# Tuning a minibinder along a strand of acylphosphatase

The starting design was a 74-residue minibinder that sat with its fourth strand paired against a strand of its target, a bacterial acylphosphatase. Nothing here was measured in a lab: every structure and outcome is a computed prediction.

Target sequence: MFARKSRDEVEGGGAAASDAAGGDTRRIHVRFVGQVQGVGFRWTSQRVAFDLGLTGWVRNEPDGSVSMELQGPSEAVATFFTRLLESYRRFPISYTIDSKEDIPPMPGETEFSVRF

Starting binder: QVGEKILVFESKDIIDSDKFIEFLNKEYASKLPKGTIVRARVIHKGKILSEYQLRVDEKGELKLLRLFQRLLPQ

Modelled complex:
Amino acid sequence: MFARKSRDEVEGGGAAASDAAGGDTRRIHVRFVGQVQGVGFRWTSQRVAFDLGLTGWVRNEPDGSVSMELQGPSEAVATFFTRLLESYRRFPISYTIDSKEDIPPMPGETEFSVRF
Amino acid sequence: QVGEKILVFESKDIIDSDKFIEFLNKEYASKLPKGTIVRARVIHKGKILSEYQLRVDEKGELKLLRLFQRLLPQ
């Protein structure tokens, strides 16, 4: 069975300044391996997170991977991944999400920062 | 019997990974023994856009181990 993920109800909106921030805040820790350093990955992640109203951080690791924590409404967290991949349409990269784990949300976080 | 199952899906669009895993759980998880490794490949024009590696856990649910993704060149 082939699955197609086209629906007229697919969320198109970034939730900038969402009043519905209570109730479904999700935080994840993600590890990216592959073509993720030297390709603008951290600043691209920051831009996409900012556009979607997400908070957290991203960091290059010494082993060539990228670590990230990402927090916000569940739908915006999901949209982050599609938007991140789409941002590389003109210069395609490939990577593996080597881990993705739900972790407790951090109350009061207001930014998505690049860590060093 | 407990082993590896390969599923192939066609789509030209980027797929919401959480919703796709939810779909895989609904359609396949109950039909597979615990411990089964599932590789769900999303392809377009014969080329892999993404590959989900999942395992049926102790509760009988498919849990993501790794997700390979790319966009194909224009």

Binder L67 and Q69 made backbone hydrogen bonds to target I97 and Y95, while binder F68 and R70 rested on target S94. Binder I14 and L71 covered a patch around target L85, and binder F9 touched target F2. Salt bridges joined binder D18 to target R26 and K100, and binder R66 to target D98.

## The fourth strand and the patch around target R89

Trial 1 changed the binder by E10W, F23H and E61K. The predicted outcome was a gain of affinity over the starting design. These positions, in the first strand, first helix and fourth strand, had no lasting contact with the target before or after. Binder D13 did gain a salt bridge to target R89, so the benefit may have been indirect. With all three changes kept, this became the current lead.

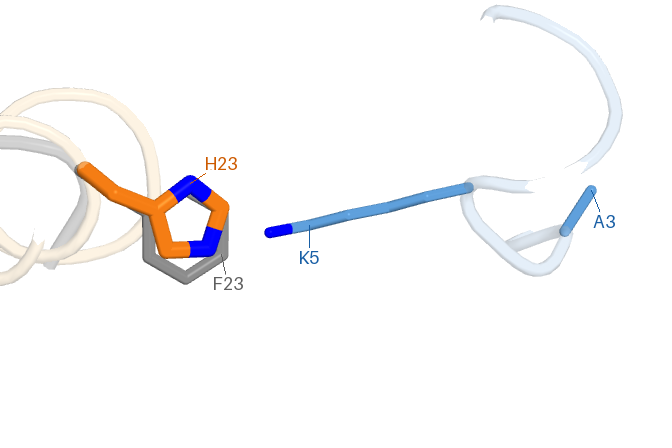
Binder F23H near target A3 and K5, with the old side chain in gray, the new one in orange and target residues in blue. Each close-up shows one of several predicted models, with close polar atoms joined by dashes; the text follows the consensus of the predictions, so the two can differ.

Trial 2, the D13E, L64K and F68R variant, was expected to bind far more weakly than the current lead. Binder D13 had reached from a loop to target R89, while fourth-strand L64 had grazed target K100 and F68 had covered target S94. The variant could not be placed reliably and was dropped. Trading an aromatic ring for a flexible, charged side chain may have cost packing, though no change was tested alone.

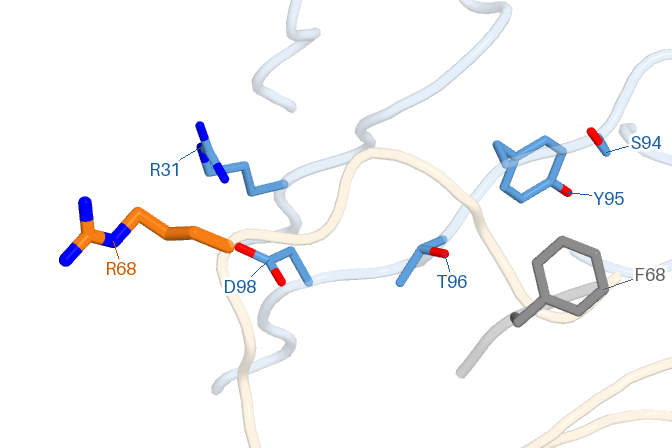
Binder F68R laid onto the earlier pose, with target R31, S94, Y95, T96 and D98.

In trial 3 the binder acquired V8E and L71I, and the complex was predicted to be more stable. First-strand position 8 stayed out of steady contact. At the end of the fourth strand, I71 kept the leucine's contacts with target L85 and R89 and added Y88 and P92, suggesting that a side chain branched nearer the backbone fitted this patch better. The pose also shifted, bringing binder I15, F20 and H23 against target F2. Both changes were carried forward.

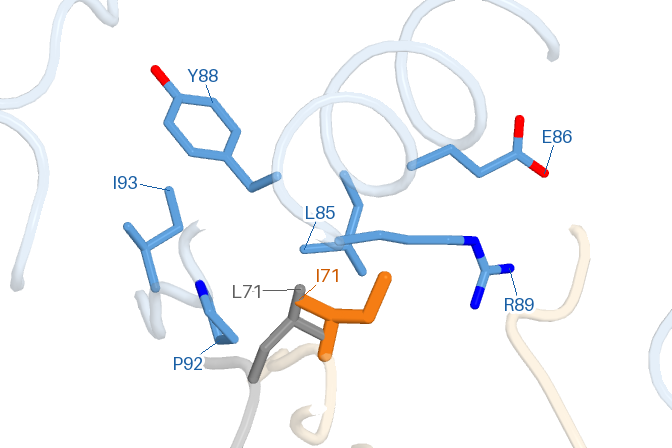
Binder L71I among target L85, E86, Y88, R89, P92 and I93.

## Around the binder's first helix

For trial 4, I15E with Q53A, the computed change in binding was a large decrease. Binder loop residue I15 had leaned on target F2, whereas third-strand Q53 had no regular partner. No dependable pose emerged. Glutamate may be a poor neighbour for that phenyl ring, but an effect of Q53A on the binder's fold is also possible.

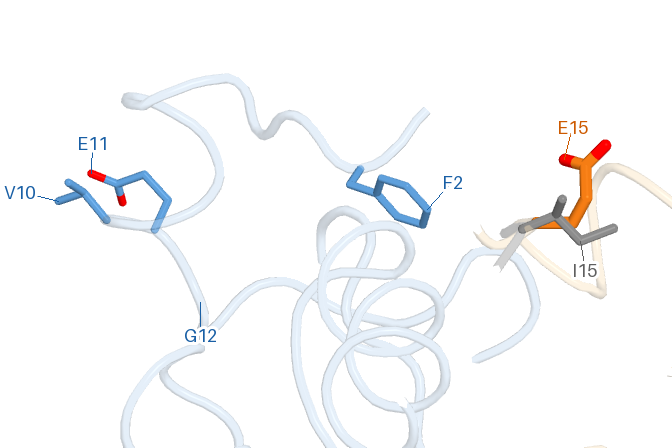
Binder I15E beside target F2, V10, E11 and G12.

Trial 5 combined S11W, D18E and L72Y, and the predicted outcome was a large loss of affinity. From the first helix, binder D18 had bridged target R26 and K100 and nestled against A78. Binder S11 had only brushed target V10, and binder L72 had no steady contact. Glutamate keeps aspartate's charge but reaches farther, which might spoil those bridges, although the variant's placement was too uncertain to tell.

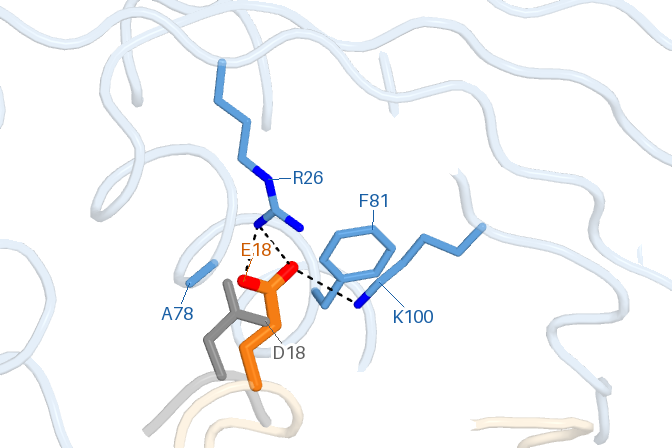
Binder D18E with target R26, A78, F81 and K100.

The W10K and K19V variant of trial 6 was expected to bind more weakly than the current lead. Binder W10 had skimmed target R7 through V10, and K19 in the binder's helix had lain against target F2. Neither replacement held a contact. As the pose moved, binder D13 lost its bridge to target R89 and binder D18 left target A78, so the cost may have been spread across the interface.

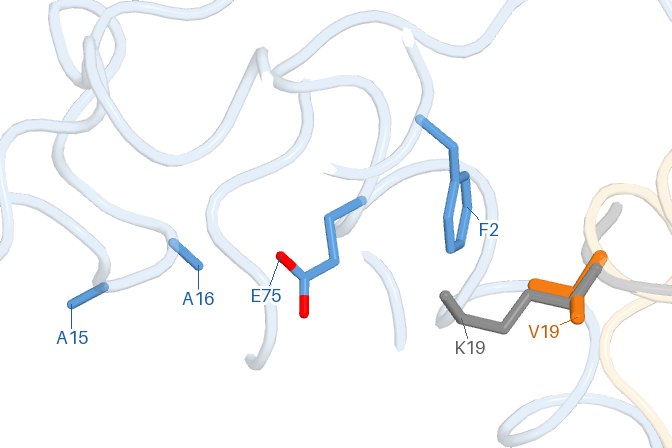
Binder K19V near target F2, A15, A16 and E75.

## The strand pairing at target I97

With W10R and L67W in trial 7, the modelled complex was far less stable. Binder W10 had made only glancing contacts, but L67 had both hydrogen-bonded to the backbone of target I97 and pressed against that residue. The variant found no convincing pose. A bulky indole may have crowded the paired strands.

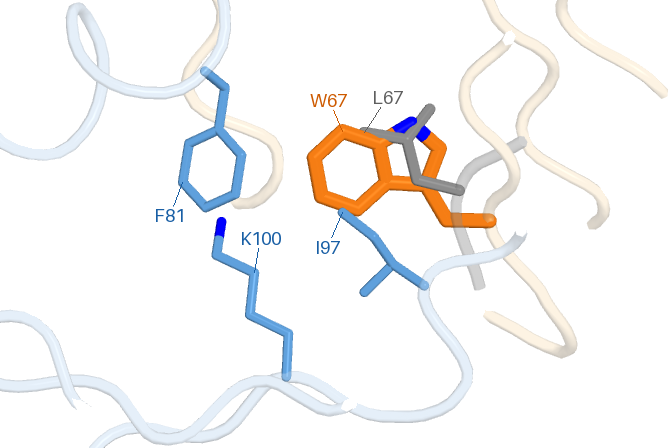
Binder L67W beside target F81, I97 and K100.

For trial 8, which paired L67W with I71W, predicted binding decreased sharply. The changes put large rings where the binder had met target I97 and the patch of L85, Y88, R89 and P92, and no reliable arrangement resulted. This strengthened the suspicion against L67W without separating it from I71W. The trial 3 design remained the current lead.

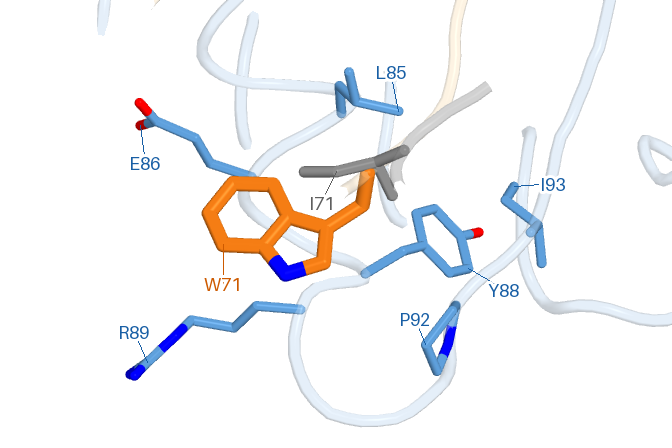
Binder I71W among target L85, E86, Y88, R89, P92 and I93.

## The target's N-terminal stretch and the flanking salt bridges

Trial 9 introduced E8Y and W10E in the first strand. The predicted outcome was essentially no change in affinity. Position 8 still had no steady partner, position 10 gave up its light touch on target R7 through V10, and a shift in pose took binder I15 and H23 off target F2. Those contacts apparently mattered little, and neither change was kept.

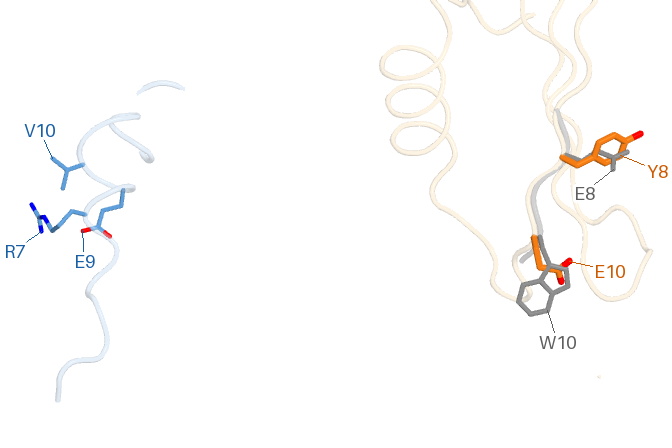
Binder W10E and E8Y near target R7, E9 and V10.

Trial 10, the D18E and Y28P variant, was expected to bind much more weakly than the current lead. Both changes fell in the binder's first helix, where D18 had paired with target R26 and K100 and Y28 had just reached target R4. No trustworthy pose remained. The longer acid was again suspect, but proline lacks the amide hydrogen a helix relies on and could have done the damage itself.

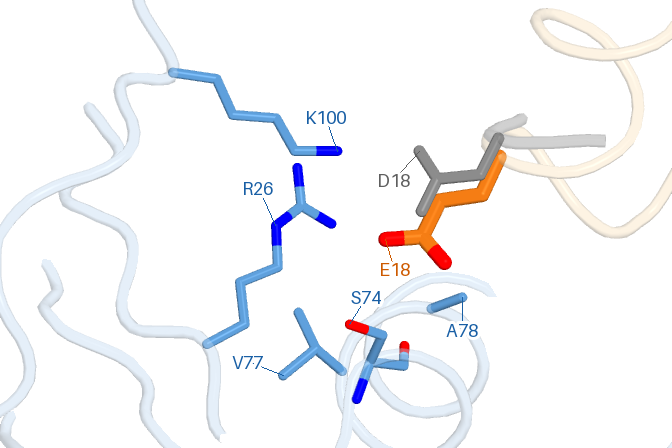
Binder D18E laid onto the earlier pose, with target R26, S74, V77, A78 and K100.

When the binder took on F9Y and Q74K in trial 11, the complex was predicted to be about as stable as before. First-strand F9 had no steady contact in the current lead, while tyrosine settled against target F2, A3 and R4. At the binder's tail, position 74 lost a faint contact with target R89. Binder D18 also left target A78, and binder D13 came close to the like-charged target E86. Gains and losses may have cancelled, and the current lead stood.

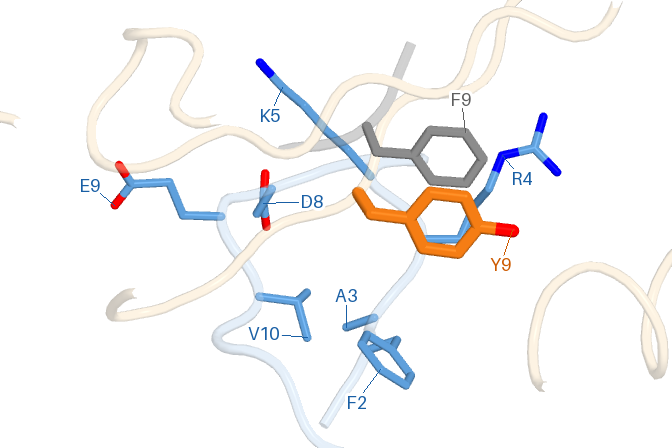
Binder F9Y with target F2, A3, R4, K5, D8, E9 and V10.

For trial 12, W10E with D57N, the computed change in binding was an increase. The contacts do not explain it: position 10 lost its fleeting contacts, third-strand position 57 had no steady ones either way, and binder D13 lost its bridge to target R89. Since W10E had brought no gain alongside E8Y, D57N may have contributed. Both entered the current lead, returning position 10 to its original glutamate.

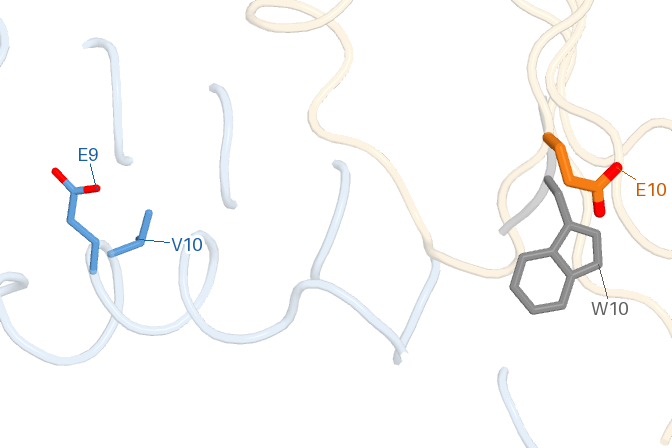
Binder W10E near target E9 and V10.

## The fourth strand and the scaffold behind it

Trial 13 made L65I and L67G in the fourth strand, and the predicted outcome was a steep loss of affinity. Binder L65 had only grazed target D98, whereas L67 had been paired with target I97. The variant had no well-defined pose. Glycine removes the side chain and loosens the backbone, which plausibly weakened the strand pairing.

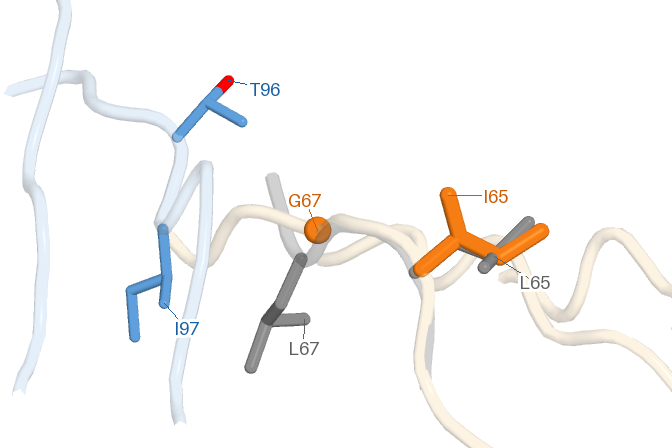
Binder L67G and L65I laid onto the earlier pose, with target T96 and I97.

The H23F and Q53L variant of trial 14 was expected to bind more weakly than the current lead. Neither the helix position nor the third-strand position held a target contact before or after, so the interface offered no explanation. The direction agreed with trial 1, where histidine at 23 was part of a predicted gain, but neither trial isolated it.

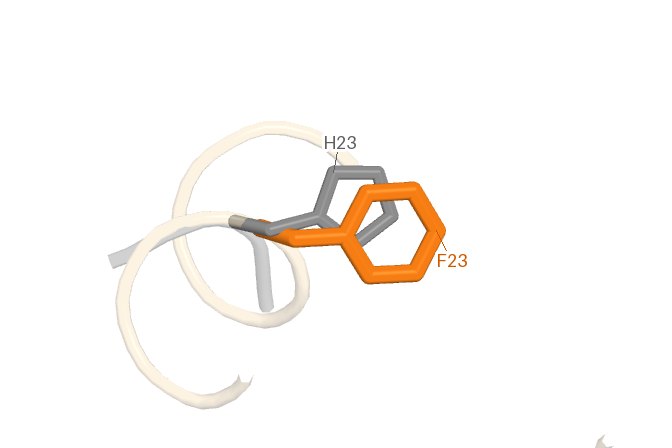
Binder H23F, with no target residue close enough to be drawn.

With L65V and L67E in trial 15, the modelled complex was more stable. Binder V65 still brushed target D98, and E67 preserved both the backbone bonding and the packing with target I97. The pose shifted, costing binder R66 its bridge to target D98, Q69 a hydrogen bond to target Y95 (their backbone pairing survived), and I71 its contact with target P92. Those losses do not account for a gain. Valine's preference for strands may have helped, and glutamate's methylene groups may offer enough packing without tryptophan's bulk. Both changes were kept.

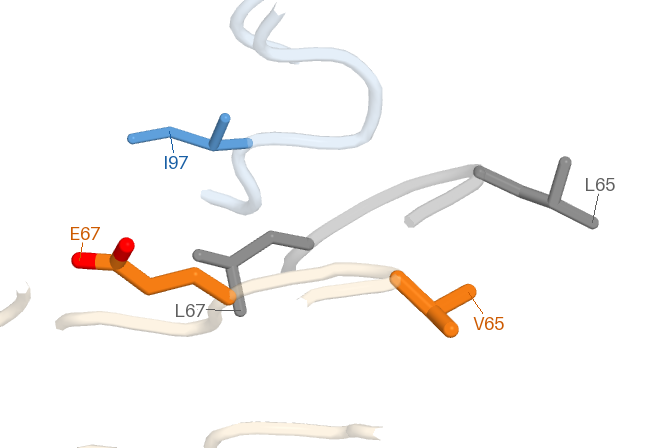
Binder L67E and L65V beside target I97.

For trial 16, combining F9M, D16Y and P73Y, predicted binding decreased greatly. Binder F9 had no steady partner, loop residue D16 had lightly touched target A78 and T82, and P73, just past the fourth strand, had rested on target P92. The variant could not be positioned with confidence. Either tyrosine might have crowded the rim of the interface, and losing proline might have loosened the binder's tail.

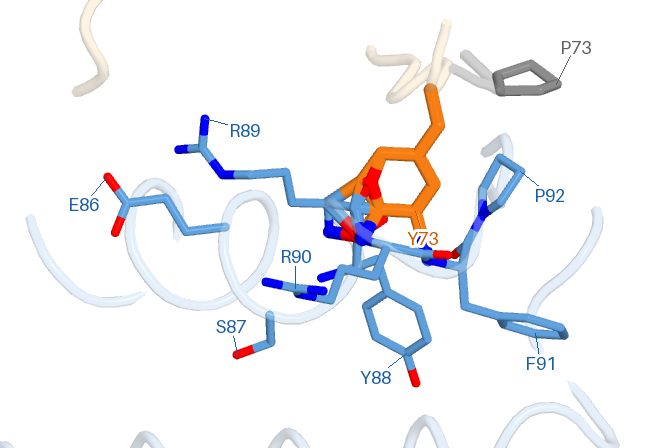
Binder P73Y beside target E86 through P92.

## What this target wants from a binder

The best design overall came from trial 15 and was predicted to bind far better than the start, with a confidently modelled interface. It carried V8E, F23H, D57N, E61K, L65V, L67E and L71I.

Final binder: QVGEKILEFESKDIIDSDKFIEHLNKEYASKLPKGTIVRARVIHKGKILSEYQLRVNEKGKLKLVREFQRILPQ

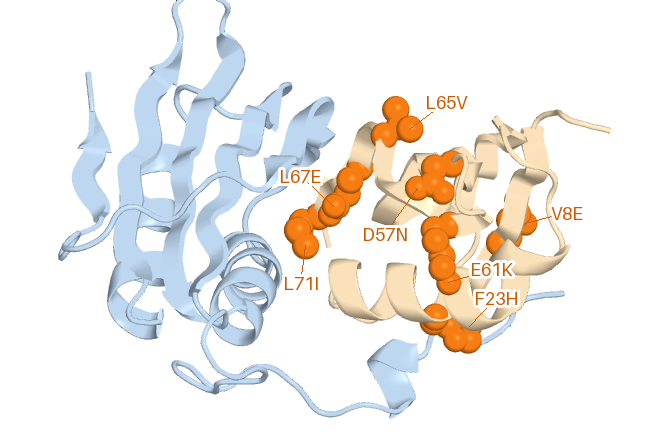
The whole final complex, with the target in pale blue, the binder in pale orange and side chains that differ from the start as orange spheres.

The predictions favor a binder strand running along target I93 to I97, with backbone hydrogen bonds from binder positions 67, 69 and 71 to target I97, Y95 and I93. Binder R66 packs against target T96, and binder F68 and R70 against target S94. Position 67 appears to suit a medium-sized side chain, either leucine or glutamate. Around target L85 and R89, the favored design uses the compact hydrophobic side chains of binder I14 and I71, with binder P73 against target P92. On the helix, it keeps a short acid, D18, facing target R26 and K100.

The predictions argue against tryptophan or glycine at binder position 67, tryptophan at 71, glutamate at 18 and proline within the helix, and for caution in replacing I15, F68 or P73. Each of these was tested only alongside other changes, so the blame is inferred. Extra contacts with the target's N-terminal stretch brought no consistent benefit, and the final design did without them.